Side-chain replacements in an antibody Fv directed at a YraN family protein

The target was a YraN family protein from Oceanospirillum: MTSPTQKAGYKAEDEAESYLISHGLTALERNVHFKTGELDLIMQDRDTLVFVEVRYRKNKRFGSPAETVTRSKQEKLIRSALLYCQKNNITSPWRIDVVAINDNPNSVAREISWIPSAVTA

The starting Fv was: VH: QVQLQQSGAELVRPGTSVKVSCKASGYEFEKYQMQWIKQRPGQGLEWIGVIAPGPGRTDYNANFKGKATLTADKSSSIVYMQLSSLTSDDSAVYFCARDSHGGGGALDYWGQGTTLTVSS VL: DVVMTQTPLSLPVSLGDQASISCSSSQSLSKHIPFNVFHWYLQKPGQSPKLLIYKVSNRFSGVPDRFSGSGSGTYFTLKISRVEAEDLGVYFCSQRYLTLLTFGGGTKLEIK

Co-folded model of the target and the binder:
């Protein structure tokens, strides 16, 4: 049975994917698992492969901004991206983006922030 | 009900320009990319280009750079394709088609087509 | 450039026959990008193309289960287990490779 937290995470991934598609990207894969971590979304942006970390914050006014990814998480993302590229013989450019989704407690409208190349090696 | 309604057939002279429209309904227009496809009589399908209507971002097949220009009017949910410097090679049926979400570039809904005849 | 070659160009059948249509790609779809970018369309006479199979083997909504797609690498096949009159028309394969959307030349399925 899916927990409420897992349900919110899956909804956030759907919203992030739809947002990126609306901005010209093509969806390739979701939730690719490695020993080093999980890649939430894998997208194509022209000639560039894009790994997307989806962040969800229910209440933006409390806690860290969803746009901020810890150094430990950044390192895991980079390692997982490199493993994906090795496994699939990817020779094209690639990058890691962050899509942050924040609920607004005074509105049903969600705030979506897309930070291209948010994680660099 | 997703529908893509294209403008009617065009008969035009060489050297002129034409603008074909594709009106979308039944879905969130700004959330889906729109593709344009050319089909000459008795021949296959050729990709022209794509537009993401929200940001207005476009990408073109190299064969159509300088020939085709894609634009969108978000308020009316219409995508336009302008073809310039027309020649007889531009005589074809032109389709708009919606890019699916998560379909790897599959075109899930197509307009009825607009026939363009370039005649002197 | 990726070239998609379909065979046969014309496939005469009797109603109820099994039909098989092939599509070859000039470049491997699975080596550099996930091969889930290969699709099939049907264009009936006087109509626009309609999506039939996406990502190699997934039937689009409303497509009968007599249609099946398979393949990998550079070779893909569409099969129709029992041809019905509404299946007649021109079948196109397509793929996305990097930024390019390309189509095969078509296979006309017609009555003998």
């Amino acid at each position: 049975m899916t927990s409420p937290t897992q349900k919110a995470g899956y909804k956030a991934e759907d919203e992030a994917e739809s947002y990126l598609i609306s901005h010209g990207l093509t969806a390739l894969e979701r939730n690719v698992h490695f020993k080093t971590g999980e890649l939430d979304l894998i997208m194509q942006d022209r000639d560039t492969l894009v790994f997307v970390e989806v962040r969800y914050r229910k209440n933006k006014r409390f806690g860290s901004p969803a746009e901020t990814v810890t150094r430990s998480k950044q390192e895991k993302l980079i390692r997982s991206a490199l493993l994906y590229c090795q496994k699939n013989n990817i020779t094209s450019p690639w990058r890691i983006d962050v899509v942050a989704i924040n609920d607004n407690p005074n509105s049903v409208a969600r705030e979506i922030s897309w930070i291209p190349s948010a994680v660099t090696a | 009900q997703v529908q893509l309604q294209q403008s009617g057939a065009e008969l035009v002279r060489p050297g002129t320009s034409v603008k074909v429209s594709c009106k979308a309904s039944g879905y969130e227009f700004e959330k889906y990319q729109m593709q344009w496809i050319k089909q000459r009589p008795g021949q296959g399908l050729e990709w022209i280009g794509v537009i993401a209507p929200g940001p207005g971002r476009t990408d073109y097949n190299a064969n159509f750079k300088g020939k085709a220009t894609l634009t969108a009017d978000k308020s009316s949910s219409i995508v336009y394709m302008q073809l310039s410097s027309l020649t007889s090679d531009d005589s074809a049926v032109y389709f708009c088609a919606r890019d699916s979400h998560g379909g790897g570039g599959a075109l899930d809904y197509w307009g009825q087509g607009t026939t363009l005849t370039v005649s002197s | 450039d990726v070239v998609m070659t379909q065979t046969p160009l014309s496939l005469p059948v009797s109603l109820g026959d099994q039909a098989s249509i092939s599509c070859s790609s000039s470049q491997s779809l699975s080596k550099h990008i996930p091969f889930n970018v290969f699709h099939w369309y049907l264009q009936k006479p006087g109509q626009s193309p309609k999506l039939l199979i996406y990502k190699v083997s997934n039937r689009f909504s409303g497509v009968p289960d007599r249609f099946s797609g398979s393949g990998s690498g550079t070779y893909f096949t569409l099969k129709i287990s029992r041809v019905e009159a509404e299946d007649l028309g021109v079948y196109f394969c397509s793929q996305r490779y990097l930024t390019l959307l390309t189509f095969g030349g078509g296979t006309k399925l017609e009555i003998k």

Residues were numbered sequentially along each chain. Binder residues are labelled VH or VL, and unlabelled ones belong to the target. All structures and changes in binding came from computation, and none was measured.

The site ran from a helix bearing S18, I21, S22 and H23, through a loop at G24 and L25, into a strand beginning at T26, with D45 and R46 alongside. At the outset, VH Q33 hydrogen-bonded to the target backbone, VH P55 and VH H101 rested on the helix, and VL R96 bonded to T26. VH R57, VH T58, VH D59 and VL T99 gathered around R46.

The first candidate, VH Q33I/R57E with VL K31N, scored far below the starting design, which remained the reference. VH Q33 had bonded to the backbone of I21 and L25, VH R57 had formed a salt bridge with D45, and VL K31 had only grazed N88 and N89. No reliable complex emerged. Isoleucine cannot make those hydrogen bonds and glutamate could repel D45, but the effects could not be separated.

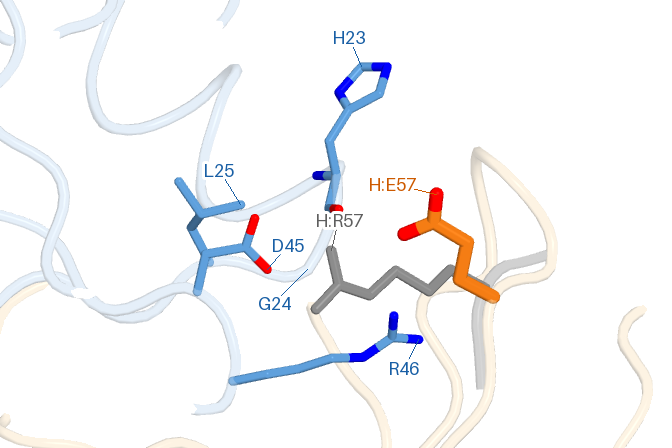
VH R57E overlaid on the earlier pose, with the old side chain gray, the new one orange and target residues, including D45 and R46, blue. Each close-up shows one of several predicted models, with close polar atoms joined by dashes; a bond that most other predictions lack is treated as absent in the text.

VH G104P was predicted to strengthen binding and became the reference. In CDR-H3, glycine had merely brushed T26 and A27, whereas proline settled against T26. Its ring probably supplied contact surface and may also have stiffened the loop.

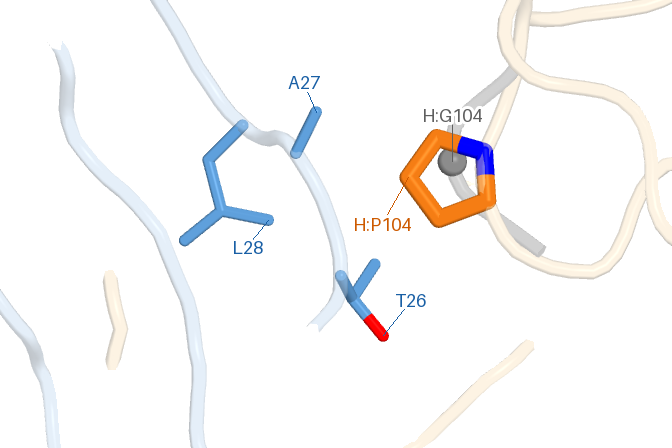
VH G104P beside target T26, A27 and L28.

The calculation strongly disfavored VH E30L/R57A with VL I33V, and the candidate was dropped. VH E30 and VL I33 had made marginal contact with S22 and I90, respectively, while VH R57 had lain against G24 and R46 and paired with D45. The new Fv could not be placed with confidence. Losing the arginine was a plausible cause, though not an isolated one.

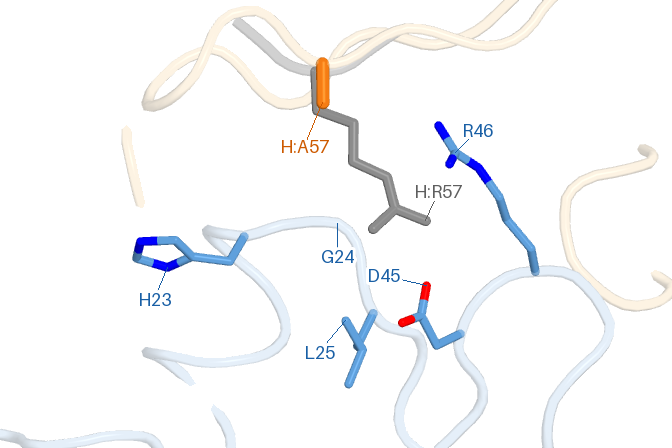
VH R57A superimposed on the earlier pose, near target G24, D45 and R46.

VH Q33W/R57G/D59N also scored far below the reference. It removed the glutamine that bonded to the target backbone and both salt bridges, VH R57 to D45 and VH D59 to R46. Together these losses may explain why no dependable binding mode was found.

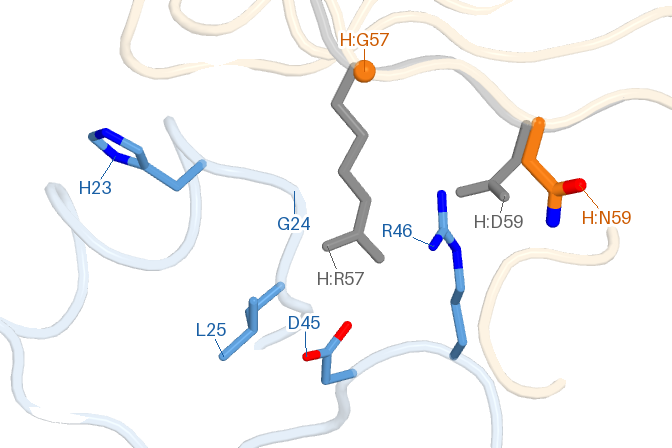
VH R57G/D59N overlaid on the earlier pose, with target D45 and R46.

VH H101E was predicted to weaken binding sharply. Histidine had packed against S18 and I21, while glutamate made a hydrogen bond to S18 instead. That bond apparently did not compensate for exchanging a ring for a charged group beside the nonpolar I21, and histidine was kept.

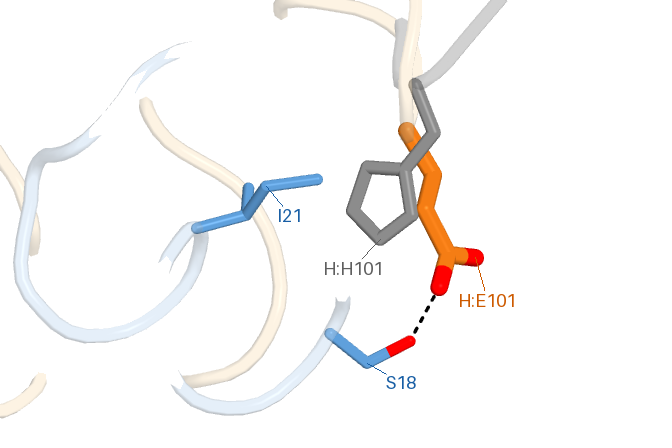
VH H101E next to target S18 and I21.

By the model, VH R57I/P104V with VL H32L was much less likely to bind. The replacements took away the arginine paired with D45, the proline on T26 and a histidine that skimmed I90 and S92. With the resulting complex uncertain, no single change could be blamed.

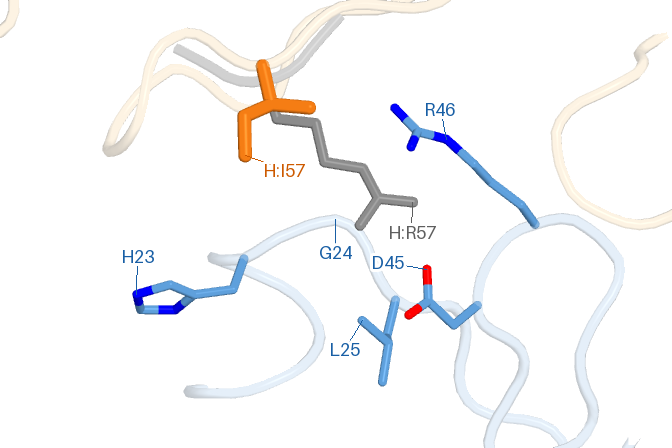
VH R57I placed on the earlier pose, near target G24, D45 and R46.

VH P55V/G105N with VL H32K scored above the reference and took its place. Valine preserved the proline's contact with H23, and asparagine hydrogen-bonded to the backbone of A27, where glycine had had no stable partner. The lysine made no lasting contact. VH H101 left S18, packed against and hydrogen-bonded to T26, and formed a main-chain hydrogen bond with the backbone of A27. Meanwhile, T26 lost its packing with VH P104 and its bond to VL R96. Closer pairing of CDR-H3 with the target strand probably outweighed these losses, although no replacement was tested alone.

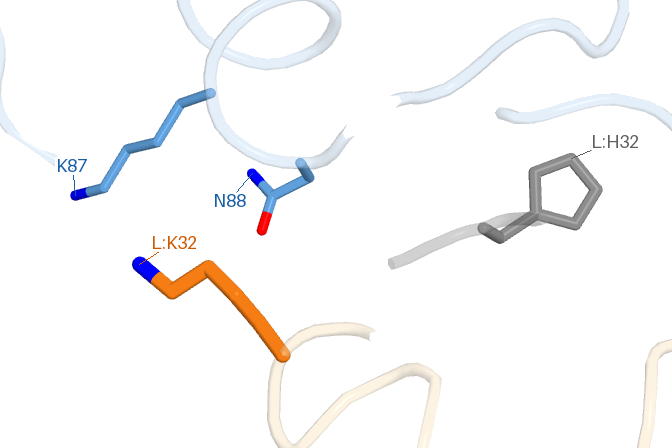
VL H32K near target K87 and N88, with the old binder overlaid on the new pose.

VH V55T was strongly disfavored by the calculation. Threonine lay against H23 just as valine had, but VH H101 lost its hydrogen bonds to T26 and A27. A hydroxyl may have suited this position less than a methyl group, though the local contacts did not explain the change in CDR-H3. Valine was retained.

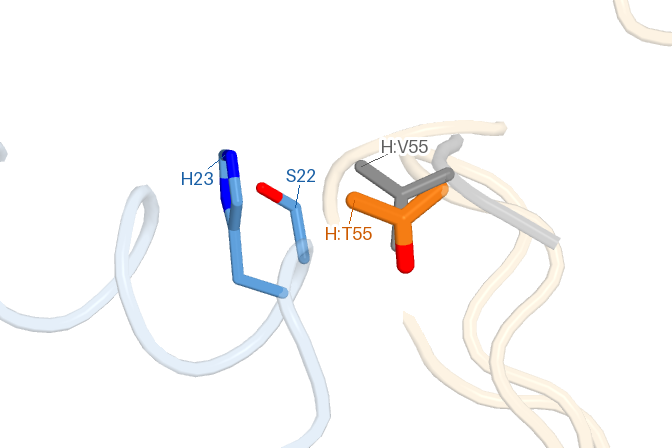
VH V55T beside target S22 and H23.

On its own, VH R57L was predicted to diminish binding greatly. Arginine had combined packing on G24 and R46 with the salt bridge to D45, and leucine yielded no trustworthy complex. A nonpolar side chain thus seemed insufficient, even though it removed a positive charge from the vicinity of R46.

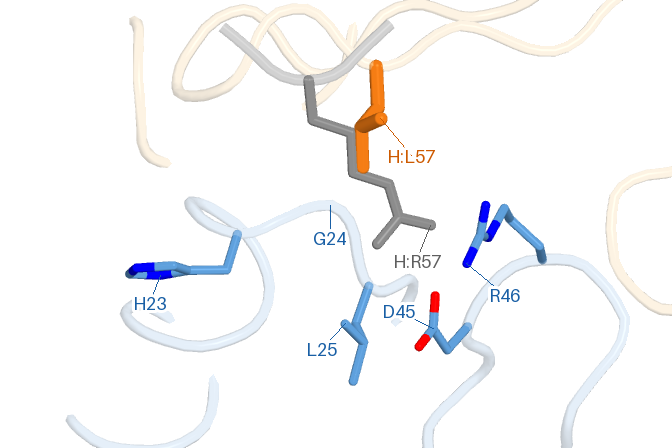
VH R57L among target G24, D45 and R46.

The calculation favored VH E28T/G54L with VL T99V, and all three replacements entered the reference. Leucine packed against S22, where glycine had made no consistent contact, and valine took over the threonine's contact with R46. VH position 28 had no steady partner before or after, and VH H101 lost its hydrogen bond to T26. The added packing on the helix was a reasonable explanation, but its share of the gain was unknown.

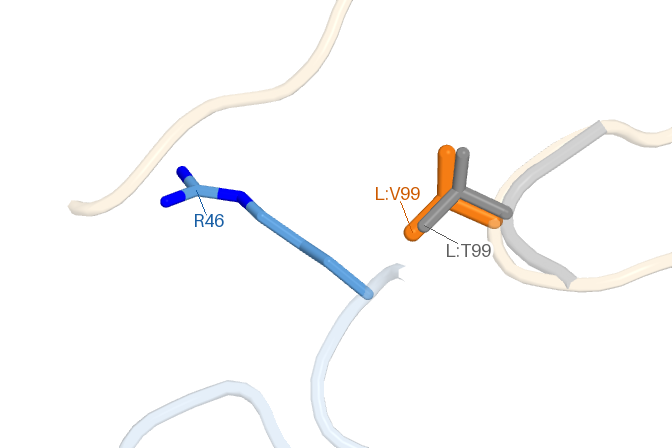
VL T99V beside target R46.

VH S100T scored about level with the reference and was not adopted. Serine and threonine both made only glancing contact with I21, so the extra methyl group appeared to add little.

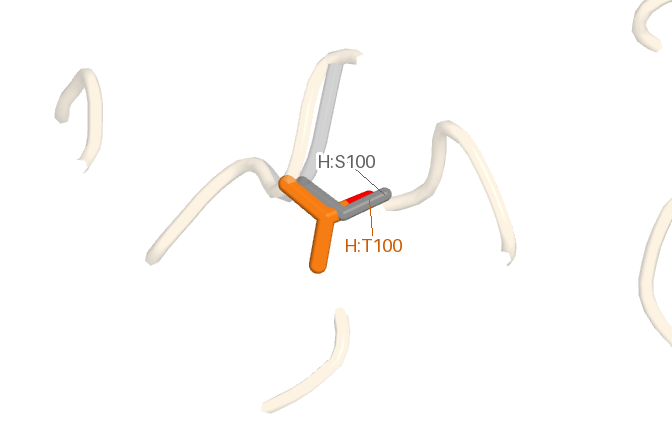
VH S100T, with no target residue close enough to be drawn.

With VH R57Y, the Fv was far less likely to bind, by the model. The arginine's contacts with G24, D45 and R46 gave way to an unresolved interface. Tyrosine offers bulk and a hydroxyl but no positive charge, which again suggested that pairing with D45 mattered.

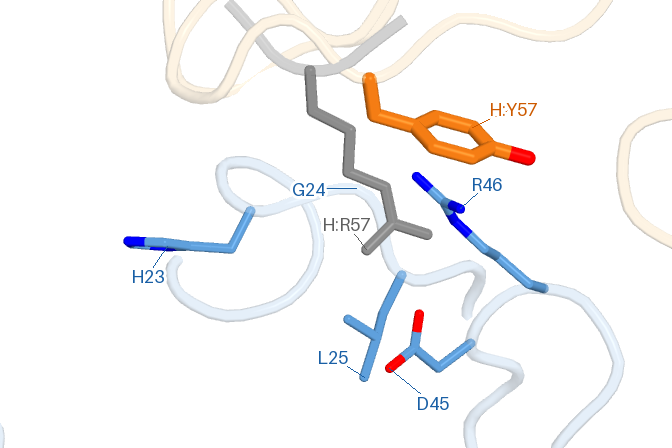
VH R57Y near target G24, D45 and R46.

VH K31H/Q33L/R57K scored far below the reference. VH K31 had only skirted the helix, whereas VH Q33 and VH R57 had held the target backbone and D45, respectively. No convincing arrangement was obtained. Lysine kept the charge of arginine without its reach or geometry, but the simultaneous loss of the glutamine left open whether it could have served.

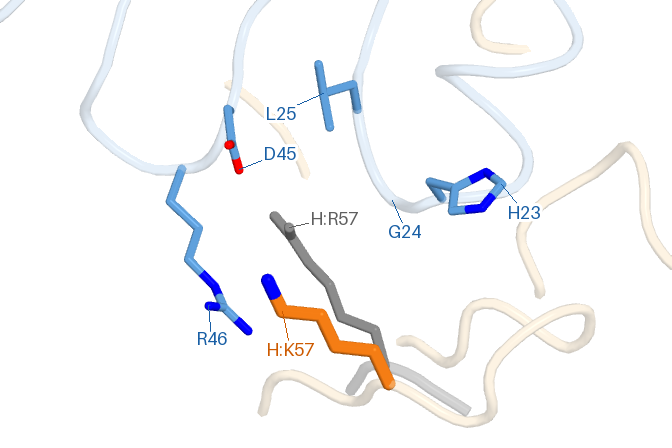
VH R57K superimposed on the earlier pose, with target G24, D45 and R46.

VH Q33I alone was predicted to weaken binding severely. Glutamine had rested on G24 while bonding to the backbone of I21 and L25, and with isoleucine the Fv had no well-defined position. The exposed backbone at the end of the helix probably needed a polar partner, in keeping with the earlier candidates that carried leucine or tryptophan here.

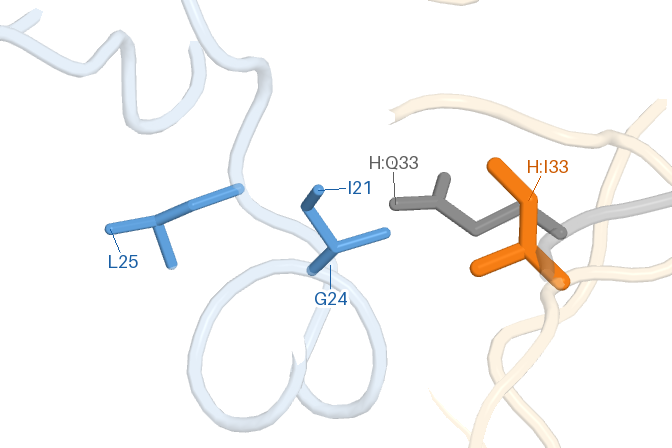
VH Q33I with target I21, G24 and L25.

The calculation heavily disfavored VH D59F. Aspartate had packed against R46 and formed a salt bridge with it, but phenylalanine found no stable contact. The backbone bonds from VH T58 to R46 and from VH H101 to A27 also disappeared, as did the packing of VH R57 on G24. The salt bridge may therefore have helped align the wider interface.

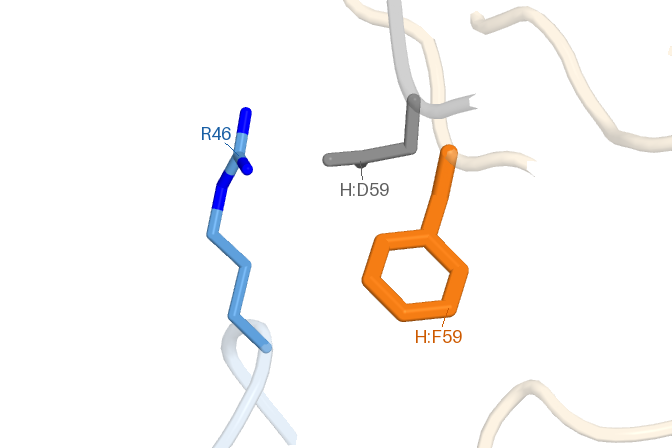
VH D59F next to target R46.

VH K31R/L54G/S100V was predicted to diminish binding markedly. Arginine, like the lysine before it, touched the helix only lightly, and valine lost the serine's faint contact with I21. Glycine exchanged the leucine's packing on S22 for a hydrogen bond between backbones. VH Q33 gained packing on I21, but VH H101 and VH N105 both lost their bonds to A27. The new helix contacts seemingly could not offset the loss of the leucine and the strand pairing.

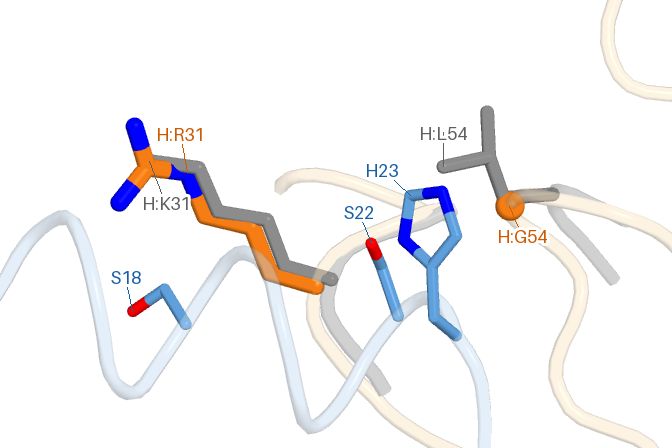
VH K31R/L54G alongside target S18, S22 and H23.

VL I33D scored far below the reference, which was kept. In that design the CDR-L1 isoleucine lay against I90, and the aspartate variant gave no credible complex. Placing a carboxylate against a hydrophobic side chain was the likely cost.

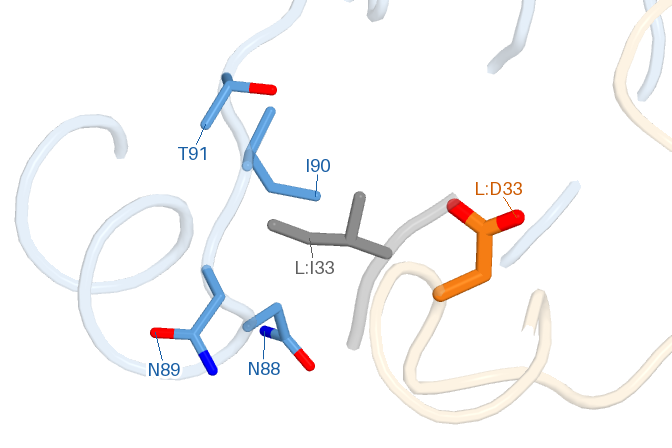
VL I33D overlaid on the earlier pose, near target N88, N89, I90 and T91.

The best design overall carried VH E28T/G54L/P55V/G104P/G105N and VL H32K/T99V. It scored far above the start, and its interface was predicted with confidence.

Its sequence was: VH: QVQLQQSGAELVRPGTSVKVSCKASGYTFEKYQMQWIKQRPGQGLEWIGVIAPLVGRTDYNANFKGKATLTADKSSSIVYMQLSSLTSDDSAVYFCARDSHGGPNALDYWGQGTTLTVSS VL: DVVMTQTPLSLPVSLGDQASISCSSSQSLSKKIPFNVFHWYLQKPGQSPKLLIYKVSNRFSGVPDRFSGSGSGTYFTLKISRVEAEDLGVYFCSQRYLVLLTFGGGTKLEIK

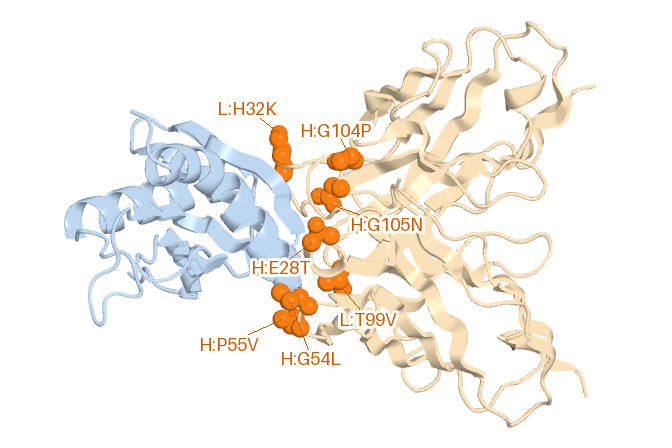
The final complex, with the target pale blue, the binder pale orange and side chains that differ from the start as orange spheres.

The predictions favored a binder with three polar anchors: glutamine at VH 33 for the backbone of I21 and L25, arginine at VH 57 for D45, and aspartate at VH 59 for R46. They also favored a CDR-H3 that followed the target strand, with histidine at VH 101 against I21 and T26 and bonded through its backbone to A27. Asparagine at VH 105 bonded there too, though it was never tested alone. Proline at VH 104 helped when introduced, but its contact did not persist.

Around these anchors, the preferred side chains were nonpolar: valine at VH 55 on H23, isoleucine at VL 33 on I90 and, less certainly, leucine at VH 54 on S22 and valine at VL 99 on R46. VL F35 and VL L98, never varied, covered L28 and Q44. The changes to avoid, by the model, were aliphatic or aromatic replacements of the polar anchors, acidic residues at VH 101 or VL 33, and threonine at VH 55.